Weighing antibody side chains against a CHY-type domain protein

How does an antibody grip a surface where oily and aromatic side chains lie among charges of both signs? That is the problem posed by this site, a patch of helices and loops on a CHY-type domain-containing protein from Lactobacillales. Covering a nonpolar group is generally favorable, but a polar group stripped of its water needs a new partner. All the structures and binding outcomes here are computed, and none is measured.

The target sequence is: MQEAREIRGLDLDREGRCRHYHLPVDVLALYCATCQAYYACYQCHAALADHDFTLIQKDQKGALLCGVCRTSFDQETYRALGHCPRCQAAFNPACQRHAGLYFASEKEKNHNGGVRFNER

The starting antibody Fv is: VH: QVQLQQSGPRLVRPSQTLSLTCAISGDSIKSRGTFWSWIRQSPSRGLEWLGRTNYDDKWYNDYAVSVKSRITVNPDTSRNQFTLQLNSVTPEDTALYYCARIRVIRSDGPTEYFDYWGQGTLVTVSS VL: QSALTQPASVSGSPGQSITISCTGTSSDIAYMNSFNWYQQHPDKAPKVLLYEVSKRASGVSSRFSGSKSGNTASLTISGLQAEDQADYHCSSEFYEEPIVFGGGTKLTVL

Folding the sequences together gives this model.
């Protein structure tokens, strides 16, 4: 039997809502490759980990996790749909608007630690 | 430092298209994590965000619900500027129009705020 | 009327502390810490004071502080000064659009 994928975060409920994002649609978790774990949000990772969130690369599989049904999927599917491809659970549209916190651009493809944009 | 310089007509007739331009100096319209926005202000409704454009490997747009059917925000990379087009205007669209920049720095968190504003353009919609 | 509710006006005397509220609805707000505050003097564009509820923008005096309780954000100005007389606007991130402003509050000093 495979265990359900775990989500890390502060004050989590069963569907992955955390202290920082606790609305009905806040059920999307993101994979940090350095931690090898899913986090409920960027700020949960910052509170719990000893490194900056490792940006999700375009070709990285299974980097998003639905907290409702625990199905994993890629960022291409997420950006096209905005909801879970299996159970249709809606995700907070603010997550897509904040994509720069989680997803590497083409210029950041070989960047393994920390996130940078608008740096001067 | 960043400067936003607005231009465009100040009088527009009802049913016409309101067009304004915002020229950017000290930054690139294609800067990642930077959003180029239009806001308007009137005594009756205060500040209203209208829409924005941003570049992140391709161009994206977001528009306020109240104007979504009538608005377009277009980037012009060759001139480092962006435009507002608001179609089918009425006297209700009379306002002081601003362009403004949102800059998001990952270390500051996800919250977006306007750090640089244009000088403002008072646009009157009247017969 | 705005989906973020602010009082139309507040007043205070020099040296006092005043608080301006900004109240939204949990079903509308996409990120509960997305409250920002702007100061606007007459004939000038707004200037950011606080973002993410309580973080001060660069160069903003520690006399300006922010807090949140439920769906209500508060801006507190301590040690009120004549130059604080201005309009104050809150904003927040909504599900349907990334930025919604409150109706604004006129602060009168003395």
């Amino acid at each position: 039997m495979q265990e359900a994928r775990e989500i890390r975060g502060l004050d989590l409920d069963r569907e992955g809502r955390c202290r920082h994002y606790h609305l009905p649609v806040d059920v999307l978790a993101l994979y940090c490759a350095t931690c090898q774990a899913y986090y409920a949000c960027y700020q949960c990772h910052a509170a719990l980990a000893d490194h900056d969130f490792t940006l999700i690369q375009k070709d990285q599989k299974g980097a998003l996790l639905c907290g409702v049904c625990r199905t994993s999927f890629d960022q291409e599917t997420y950006r096209a749909l905005g909801h879970c491809p299996r159970c249709q659970a809606a995700f907070n549209p603010a997550c897509q608007r904040h994509a720069g916190l989680y997803f590497a651009s083409e210029k950041e493809k070989n960047h393994n630690g920390g996130v940078r944009f608008n740096e001067r | 430092q960043v400067q936003l310089q607005q231009s465009g007509p100040r009088l527009v007739r009802p049913s016409q298209t309101l067009s304004l331009t915002c020229a950017i100096s000290g930054d690139s319209i294609k800067s990642r994590g930077t959003f180029w926005s239009w806001i308007r202000q009137s005594p009756s409704r205060g500040l209203e965000w209208l829409g924005r454009t941003n570049y992140d490997d391709k161009w994206y747009n977001d528009y306020a619900v109240s104007v979504k059917s009538r608005i377009t925000v277009n980037p012009d990379t060759s001139r480092n500027q962006f435009t507002l087009q608001l179609n089918s205007v009425t006297p209700e669209d009379t306002a002081l129009y601003y362009c403004a920049r949102i800059r998001v720095i990952r270390s500051d968190g996800p919250t977006e705020y306007f750090d640089y504003w244009g000088q403002g353009t008072l646009v009157t919609v009247s017969s | 009327q705005s989906a973020l509710t602010q009082p139309a006006s507040v007043s205070g005397s020099p040296g006092q502390s005043i608080t301006i509220s900004c109240t939204g609805t949990s079903s509308d707000i996409a990120y509960m810490n997305s409250f920002n505050w702007y100061q606007q003097h007459p004939d000038k564009a707004p200037k950011v004071l606080l973002y993410e509820v309580s973080k001060r923008a660069s160069g903003v005096s520690s006399r300006f502080s922010g807090s949140k309780s439920g769906n209500t954000a508060s801006l507190t100005i301590s040690g009120l000064q004549a130059e604080d007389q201005a309009d104050y606007h809150c904003s927040s991130e909504f599900y349907e659009e990334p930025i919604v402003f409150g109706g604004g509050t006129k602060l009168t000093v003395l």

Binder residues carry H: for the heavy chain or L: for the light chain, and residues without a prefix belong to the target. Numbering runs sequentially along each chain and follows no antibody scheme. Each round changes the running best, which at first is the starting design, an antibody with no reliably predicted placement on the target.

1. Can I order L:E93Y with L:F94S without worrying about losing binding? No, binding is predicted to drop. These neighbors in CDR-L3 trade an acid for an aromatic ring and a ring for a small hydroxyl side chain. Neither version settles convincingly on the target, so contacts cannot explain the drop, and the start remains the running best.

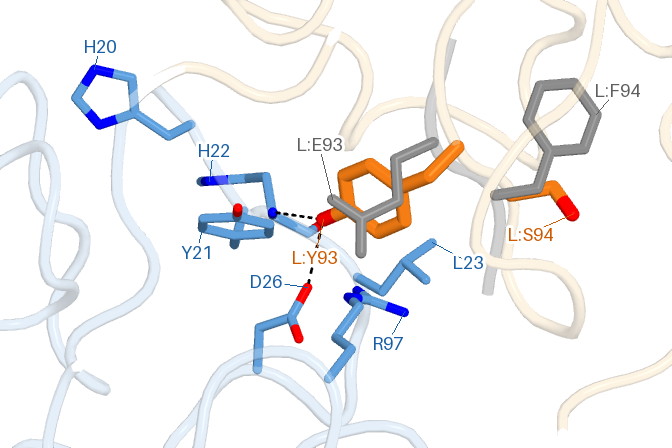
L:E93Y and L:F94S near Y21, L23 and R97, with the old binder laid onto the new pose, old side chains in gray, new ones in orange and target residues in blue. The close-ups each come from a single predicted structure, whose polar contacts are dashed; only those that persist from model to model count as bonds in the text.

2. Is the variant with H:P110F and L:P98D worse at binding than the running best? Yes, it is predicted to be worse. CDR-H3 and CDR-L3 each lose a proline, whose ring restricts the backbone. Floppier loops are one possible cause, but there is no trustworthy complex to inspect. Both prolines stay.

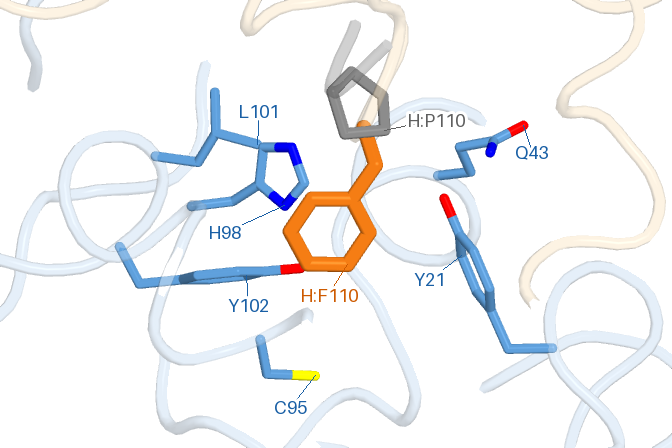
H:P110F with target Y21, H98, L101 and Y102.

3. Is the variant with H:R32F, H:V104L and L:Y95L worth synthesizing if my goal is tighter binding? Yes, predicted binding is far better, and the antibody now has a well-defined placement. In CDR-H1, H:F32 rests against G100, S105 and F117. In CDR-H3, H:L104 covers the helical residues H98, G100 and L101 as well as F117, and both new heavy-chain residues make backbone hydrogen bonds to N118. In CDR-L3, L:L95 nestles against L23 and P93 and makes a backbone hydrogen bond to R97. Nonpolar side chains plausibly suit these largely nonpolar patches, though no single change can take the credit. All three enter the running best.

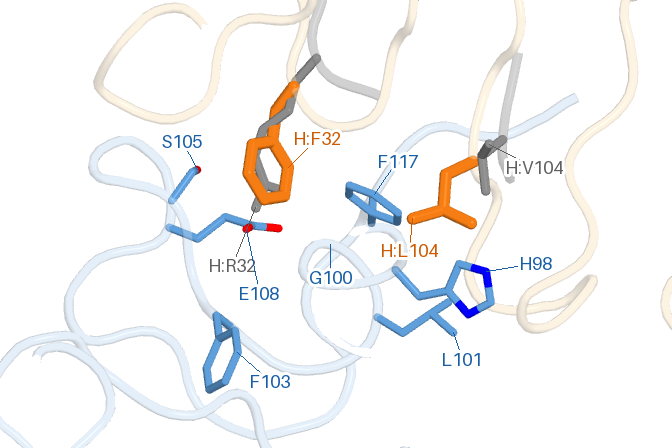
H:R32F and H:V104L with target H98, G100, L101, S105 and F117.

4. Can I order H:R52A with H:R106G and count on keeping binding? No, computed binding falls sharply. Alanine at H:52 in CDR-H2 removes a positive charge near R97, which sounds helpful. But H:R106 in CDR-H3 lies against L55, L101 and F117, hydrogen-bonds with Y42 and G100, and forms a salt bridge with E108, whereas glycine only grazes L101. Two backbone hydrogen bonds to N118 and the salt bridge from H:D108 to R120 also vanish. These losses probably outweigh any relief from repulsion, and neither change is kept.

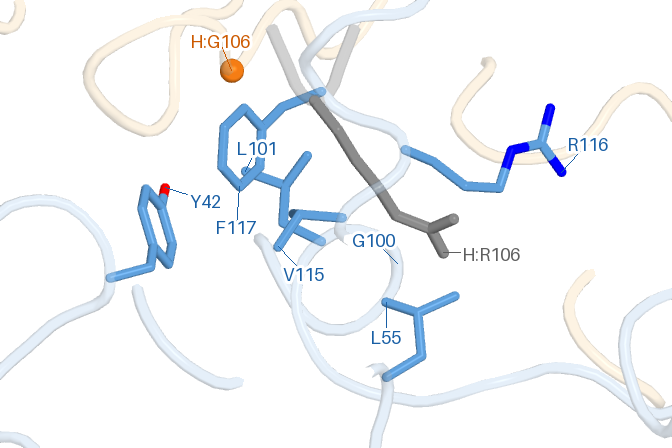
H:R106G with target Y42, L55, G100, L101 and F117.

5. Does the variant with H:F32Y, H:T34S and H:L104K bind worse than the running best? Yes, it is predicted to be far worse, and its position on the target becomes uncertain. H:T34 only brushes N118, but the other two changes put a hydroxyl and a charge where nonpolar side chains meet G100 and F117. Burying lysine beside L101 is a likely cost, although this round does not isolate it. The variant is set aside.

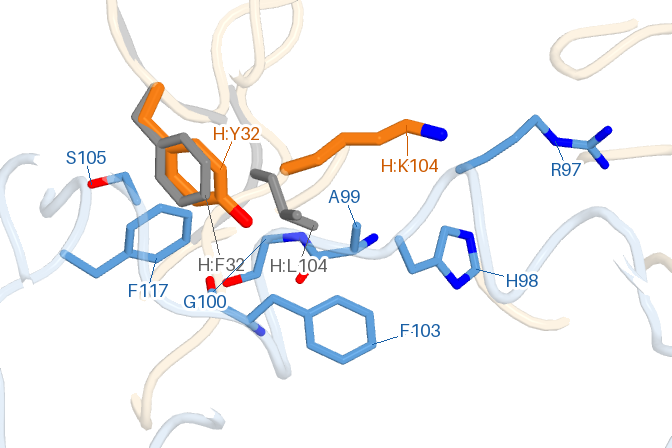
H:F32Y and H:L104K, laid onto the earlier design's pose, near H98, G100, S105 and F117.

6. Would H:F35L, H:R106Q and H:P110L together be worth making for tighter binding? No, modelled binding is much weaker, with no dependable placement. H:F35 in CDR-H1 has only a glancing contact with R97 to lose. Glutamine, however, cannot reproduce the salt bridge of H:R106, and leucine replaces a rigid proline seated on H98 and L101. A disturbed CDR-H3 is a reasonable guess at the cause, and the running best stands.

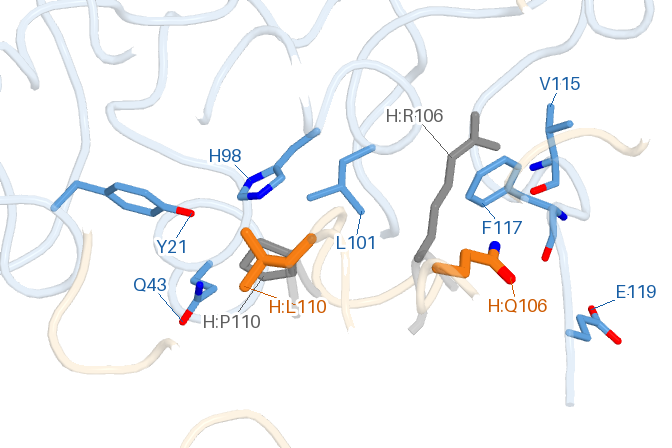
H:R106Q and H:P110L, laid onto the earlier design's pose, near H98, L101 and F117.

7. Can I order H:F35Y with L:A30Q without risking binding? No, a large loss is predicted, and the complex is no longer well defined. Before the changes, H:F35 skims R97, and L:A30 in CDR-L1 makes a backbone hydrogen bond to N92. Both replacements are larger and more polar, so crowding is possible, but these sparse contacts do not explain so large a loss. Neither is carried forward.

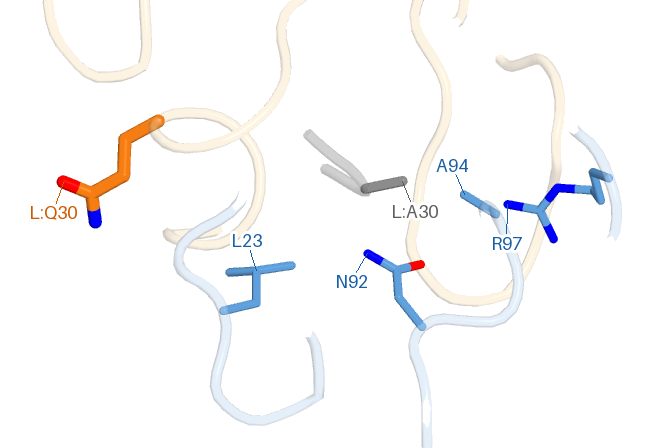
L:A30Q, laid onto the earlier design's pose, near L23, N92, A94 and R97.

8. Is the variant with H:T34N and H:D57K a poorer binder than the running best? Yes, it is expected to be far poorer, and it cannot be placed with confidence. H:T34 makes little contact, while H:D57 in CDR-H2 forms a salt bridge with K58 and lies against E106. Lysine might seem a good partner for that acidic neighbor, but it would also face the positive K58, which may matter more. Both changes are dropped.

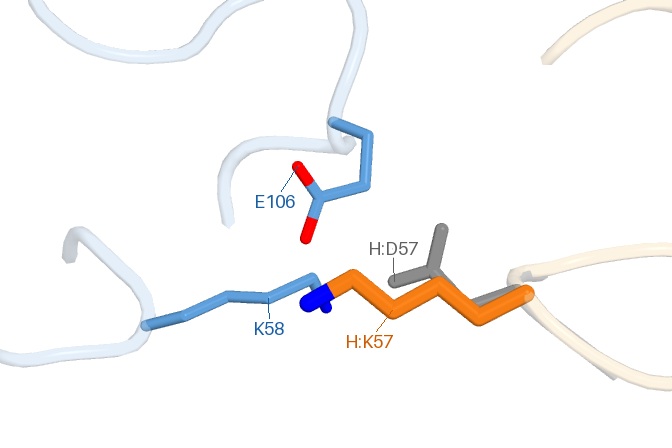
H:D57K, laid onto the earlier design's pose, near K58 and E106.

9. Is the variant with H:F32R and L:Y31H worth synthesizing for a tighter grip? Yes, predicted binding improves. Arginine, the starting residue at H:32, keeps the contacts with G100, F117 and N118, and adds a salt bridge with E108 and hydrogen bonds to the backbones of G100 and F103. Its long stem and charged tip seem to serve both packing and polar needs. In CDR-L1, L:H31 still leans on Y21 but lacks the tyrosine's contact with H98. Elsewhere, H:R106 gains a salt bridge with D52 while giving up L55 and its hydrogen bond to G100. The gain belongs to the pair, and both join the running best.

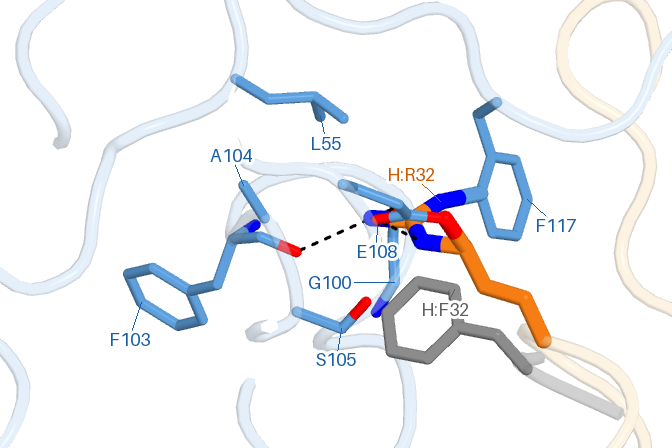
H:F32R with target G100, F103, E108 and F117.

10. Can I order L:I29L with L:A30V and expect binding to hold? No, it is predicted to weaken. Either side chain at L:29 scarcely reaches L23. Valine at L:30 gains packing against Y21 and A94, but the backbone hydrogen bond to N92 disappears, as does the salt bridge from H:R106 to D52. The extra nonpolar contact apparently fails to repay those losses, so the running best is unchanged.

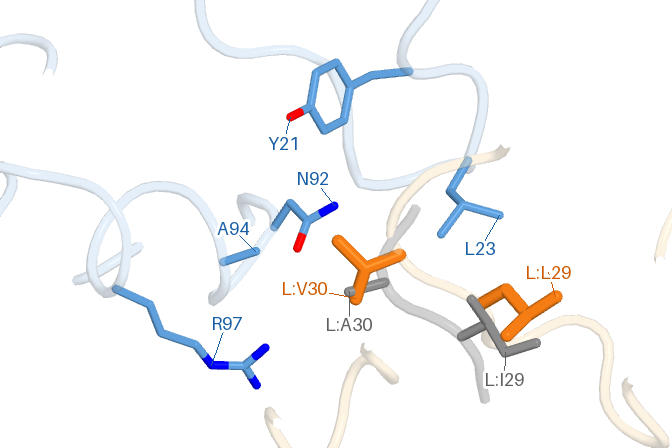
L:A30V and L:I29L with target Y21, L23, N92 and A94.

11. Is the variant with H:D57W, H:R103N and H:D108W worse at binding than the running best? Yes, its computed binding is far worse, and it has no settled placement. Bulky, neutral tryptophans replace the acids paired with K58 and R120, and asparagine shortens a CDR-H3 side chain that hydrogen-bonds to N118. Any of these could contribute, and none is kept.

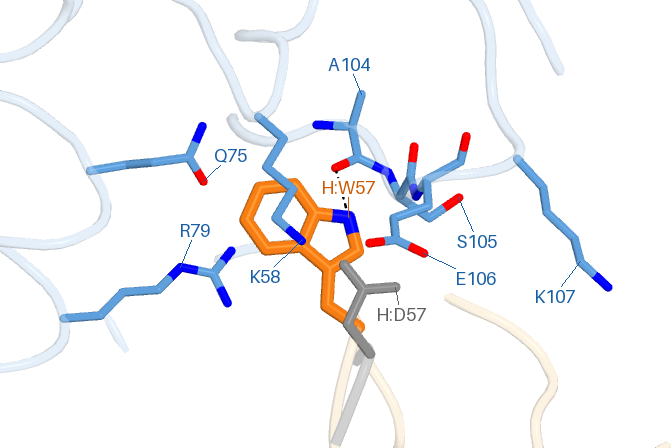
H:D57W with target K58, R79, S105 and E106.

12. Should I synthesize the variant with H:R32S, H:D57S and L:L95F if I want tighter binding? No, it is predicted to bind much more weakly, with no clear position on the target. Serine lacks the reach and charge that H:R32 brings to E108, and it cannot replace the salt bridge from H:D57 to K58. Phenylalanine may also be too bulky where L:L95 meets L23 and P93. The effects cannot be separated, and all three changes are discarded.

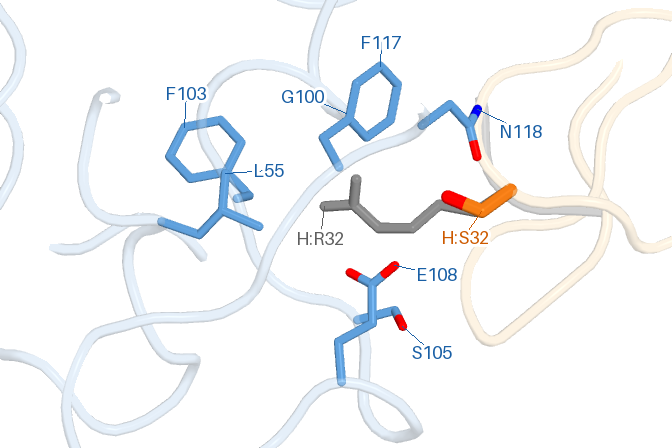
H:R32S, laid onto the earlier design's pose, near G100, F103, E108 and F117.

13. Can I order H:S107R with H:G109A without giving up binding? No, modelled binding declines. In CDR-H3, a serine that hardly meets R120 becomes an arginine that lies along R116 and pairs with E119. Alanine, meanwhile, loses the glycine's faint contacts with Y42 and L101, and H:R32 loses its backbone hydrogen bond to N118. The loop may need glycine's freedom to bend more than it needs another salt bridge. The running best stays as it is.

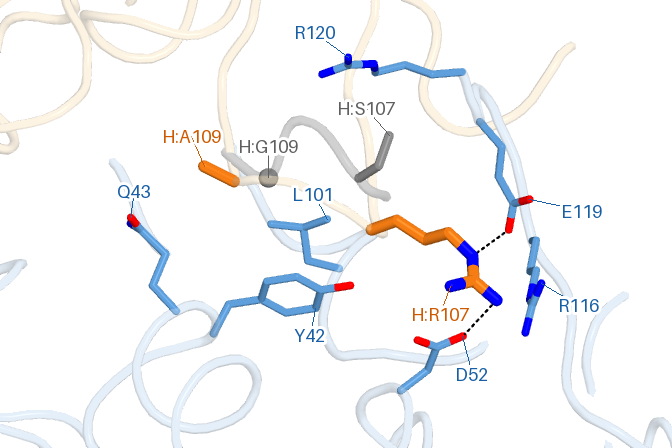
H:S107R and H:G109A with target Y42, L101, R116, E119 and R120.

14. Is the variant with H:G33L and H:D108E worse at binding than the running best? No, it is predicted to be better. Glycine at H:33 in CDR-H1 only skirts F117 and N118, whereas leucine presses against G100 and L101. The longer acid at H:108 loses the salt bridge with R120 and lightly touches Y42 and Q43, while H:R32 loses hydrogen bonds with F103 and N118. Better cover of the target helix may outweigh these losses, though neither change is tested alone. Both are carried forward.

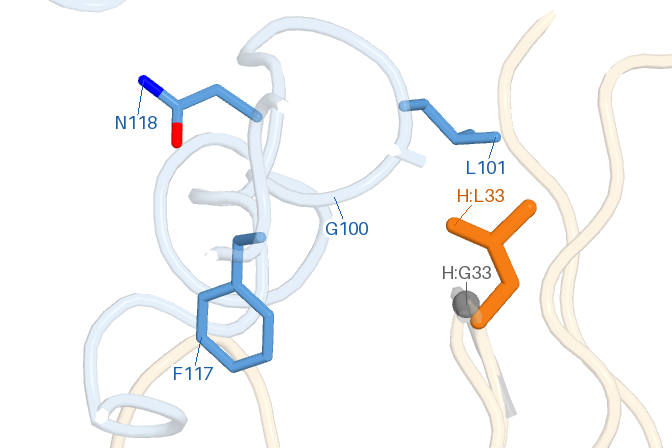
H:G33L with target G100, L101, F117 and N118.

15. Is the variant with H:D57R, H:P110F and L:H31Q worth synthesizing for tighter binding? No, predicted binding is far weaker, and the placement becomes unreliable. Arginine puts a positive charge by K58, phenylalanine replaces the proline against H98 and L101, and glutamine removes the ring that meets Y21. Each is a plausible cost, and the variant is not adopted.

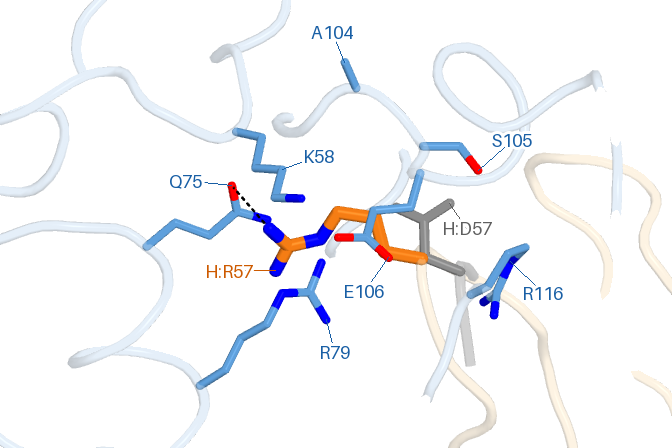
H:D57R with target K58, R79, S105 and E106.

The best design overall comes from round 14, and its predicted binding is far better than that of the start. It carries H:G33L, H:V104L, H:D108E, L:Y31H and L:Y95L, with H:32 back at its original arginine.

Its sequence is: VH: QVQLQQSGPRLVRPSQTLSLTCAISGDSIKSRLTFWSWIRQSPSRGLEWLGRTNYDDKWYNDYAVSVKSRITVNPDTSRNQFTLQLNSVTPEDTALYYCARIRLIRSEGPTEYFDYWGQGTLVTVSS VL: QSALTQPASVSGSPGQSITISCTGTSSDIAHMNSFNWYQQHPDKAPKVLLYEVSKRASGVSSRFSGSKSGNTASLTISGLQAEDQADYHCSSEFLEEPIVFGGGTKLTVL

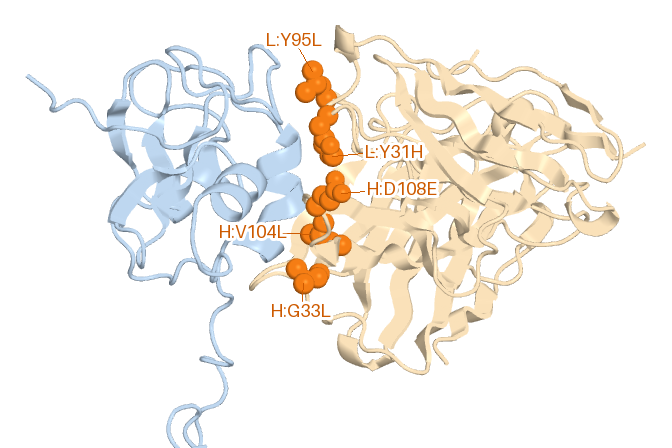
The whole final complex, with the target in pale blue, the binder in pale orange and the side chains that differ from the start as orange spheres.

What does this target want from a binder? The predictions favor nonpolar cover over H98, G100 and L101, supplied by H:L33, H:L104 and H:P110, and another leucine, L:L95, against L23 and P93. Polar partners surround this core. L:E93 pairs with R97 and joins H:E112 in hydrogen-bonding to H98, while L:F94 and L:L95 hold R97 through backbone hydrogen bonds. The favored design also has arginines at H:32 and H:106 that reach the target backbone, aspartates at H:56 and H:57 for R79 and K58, a small residue at L:30 beside N92, and a ring at L:31 against Y21.

The predictions disfavor variants that replace H:D57, shorten H:R106, put a charge at H:104, place an aromatic ring at L:95, or give up H:G109 or H:P110. Because every round combines changes, these preferences are inferred from groups and are less certain for any one position.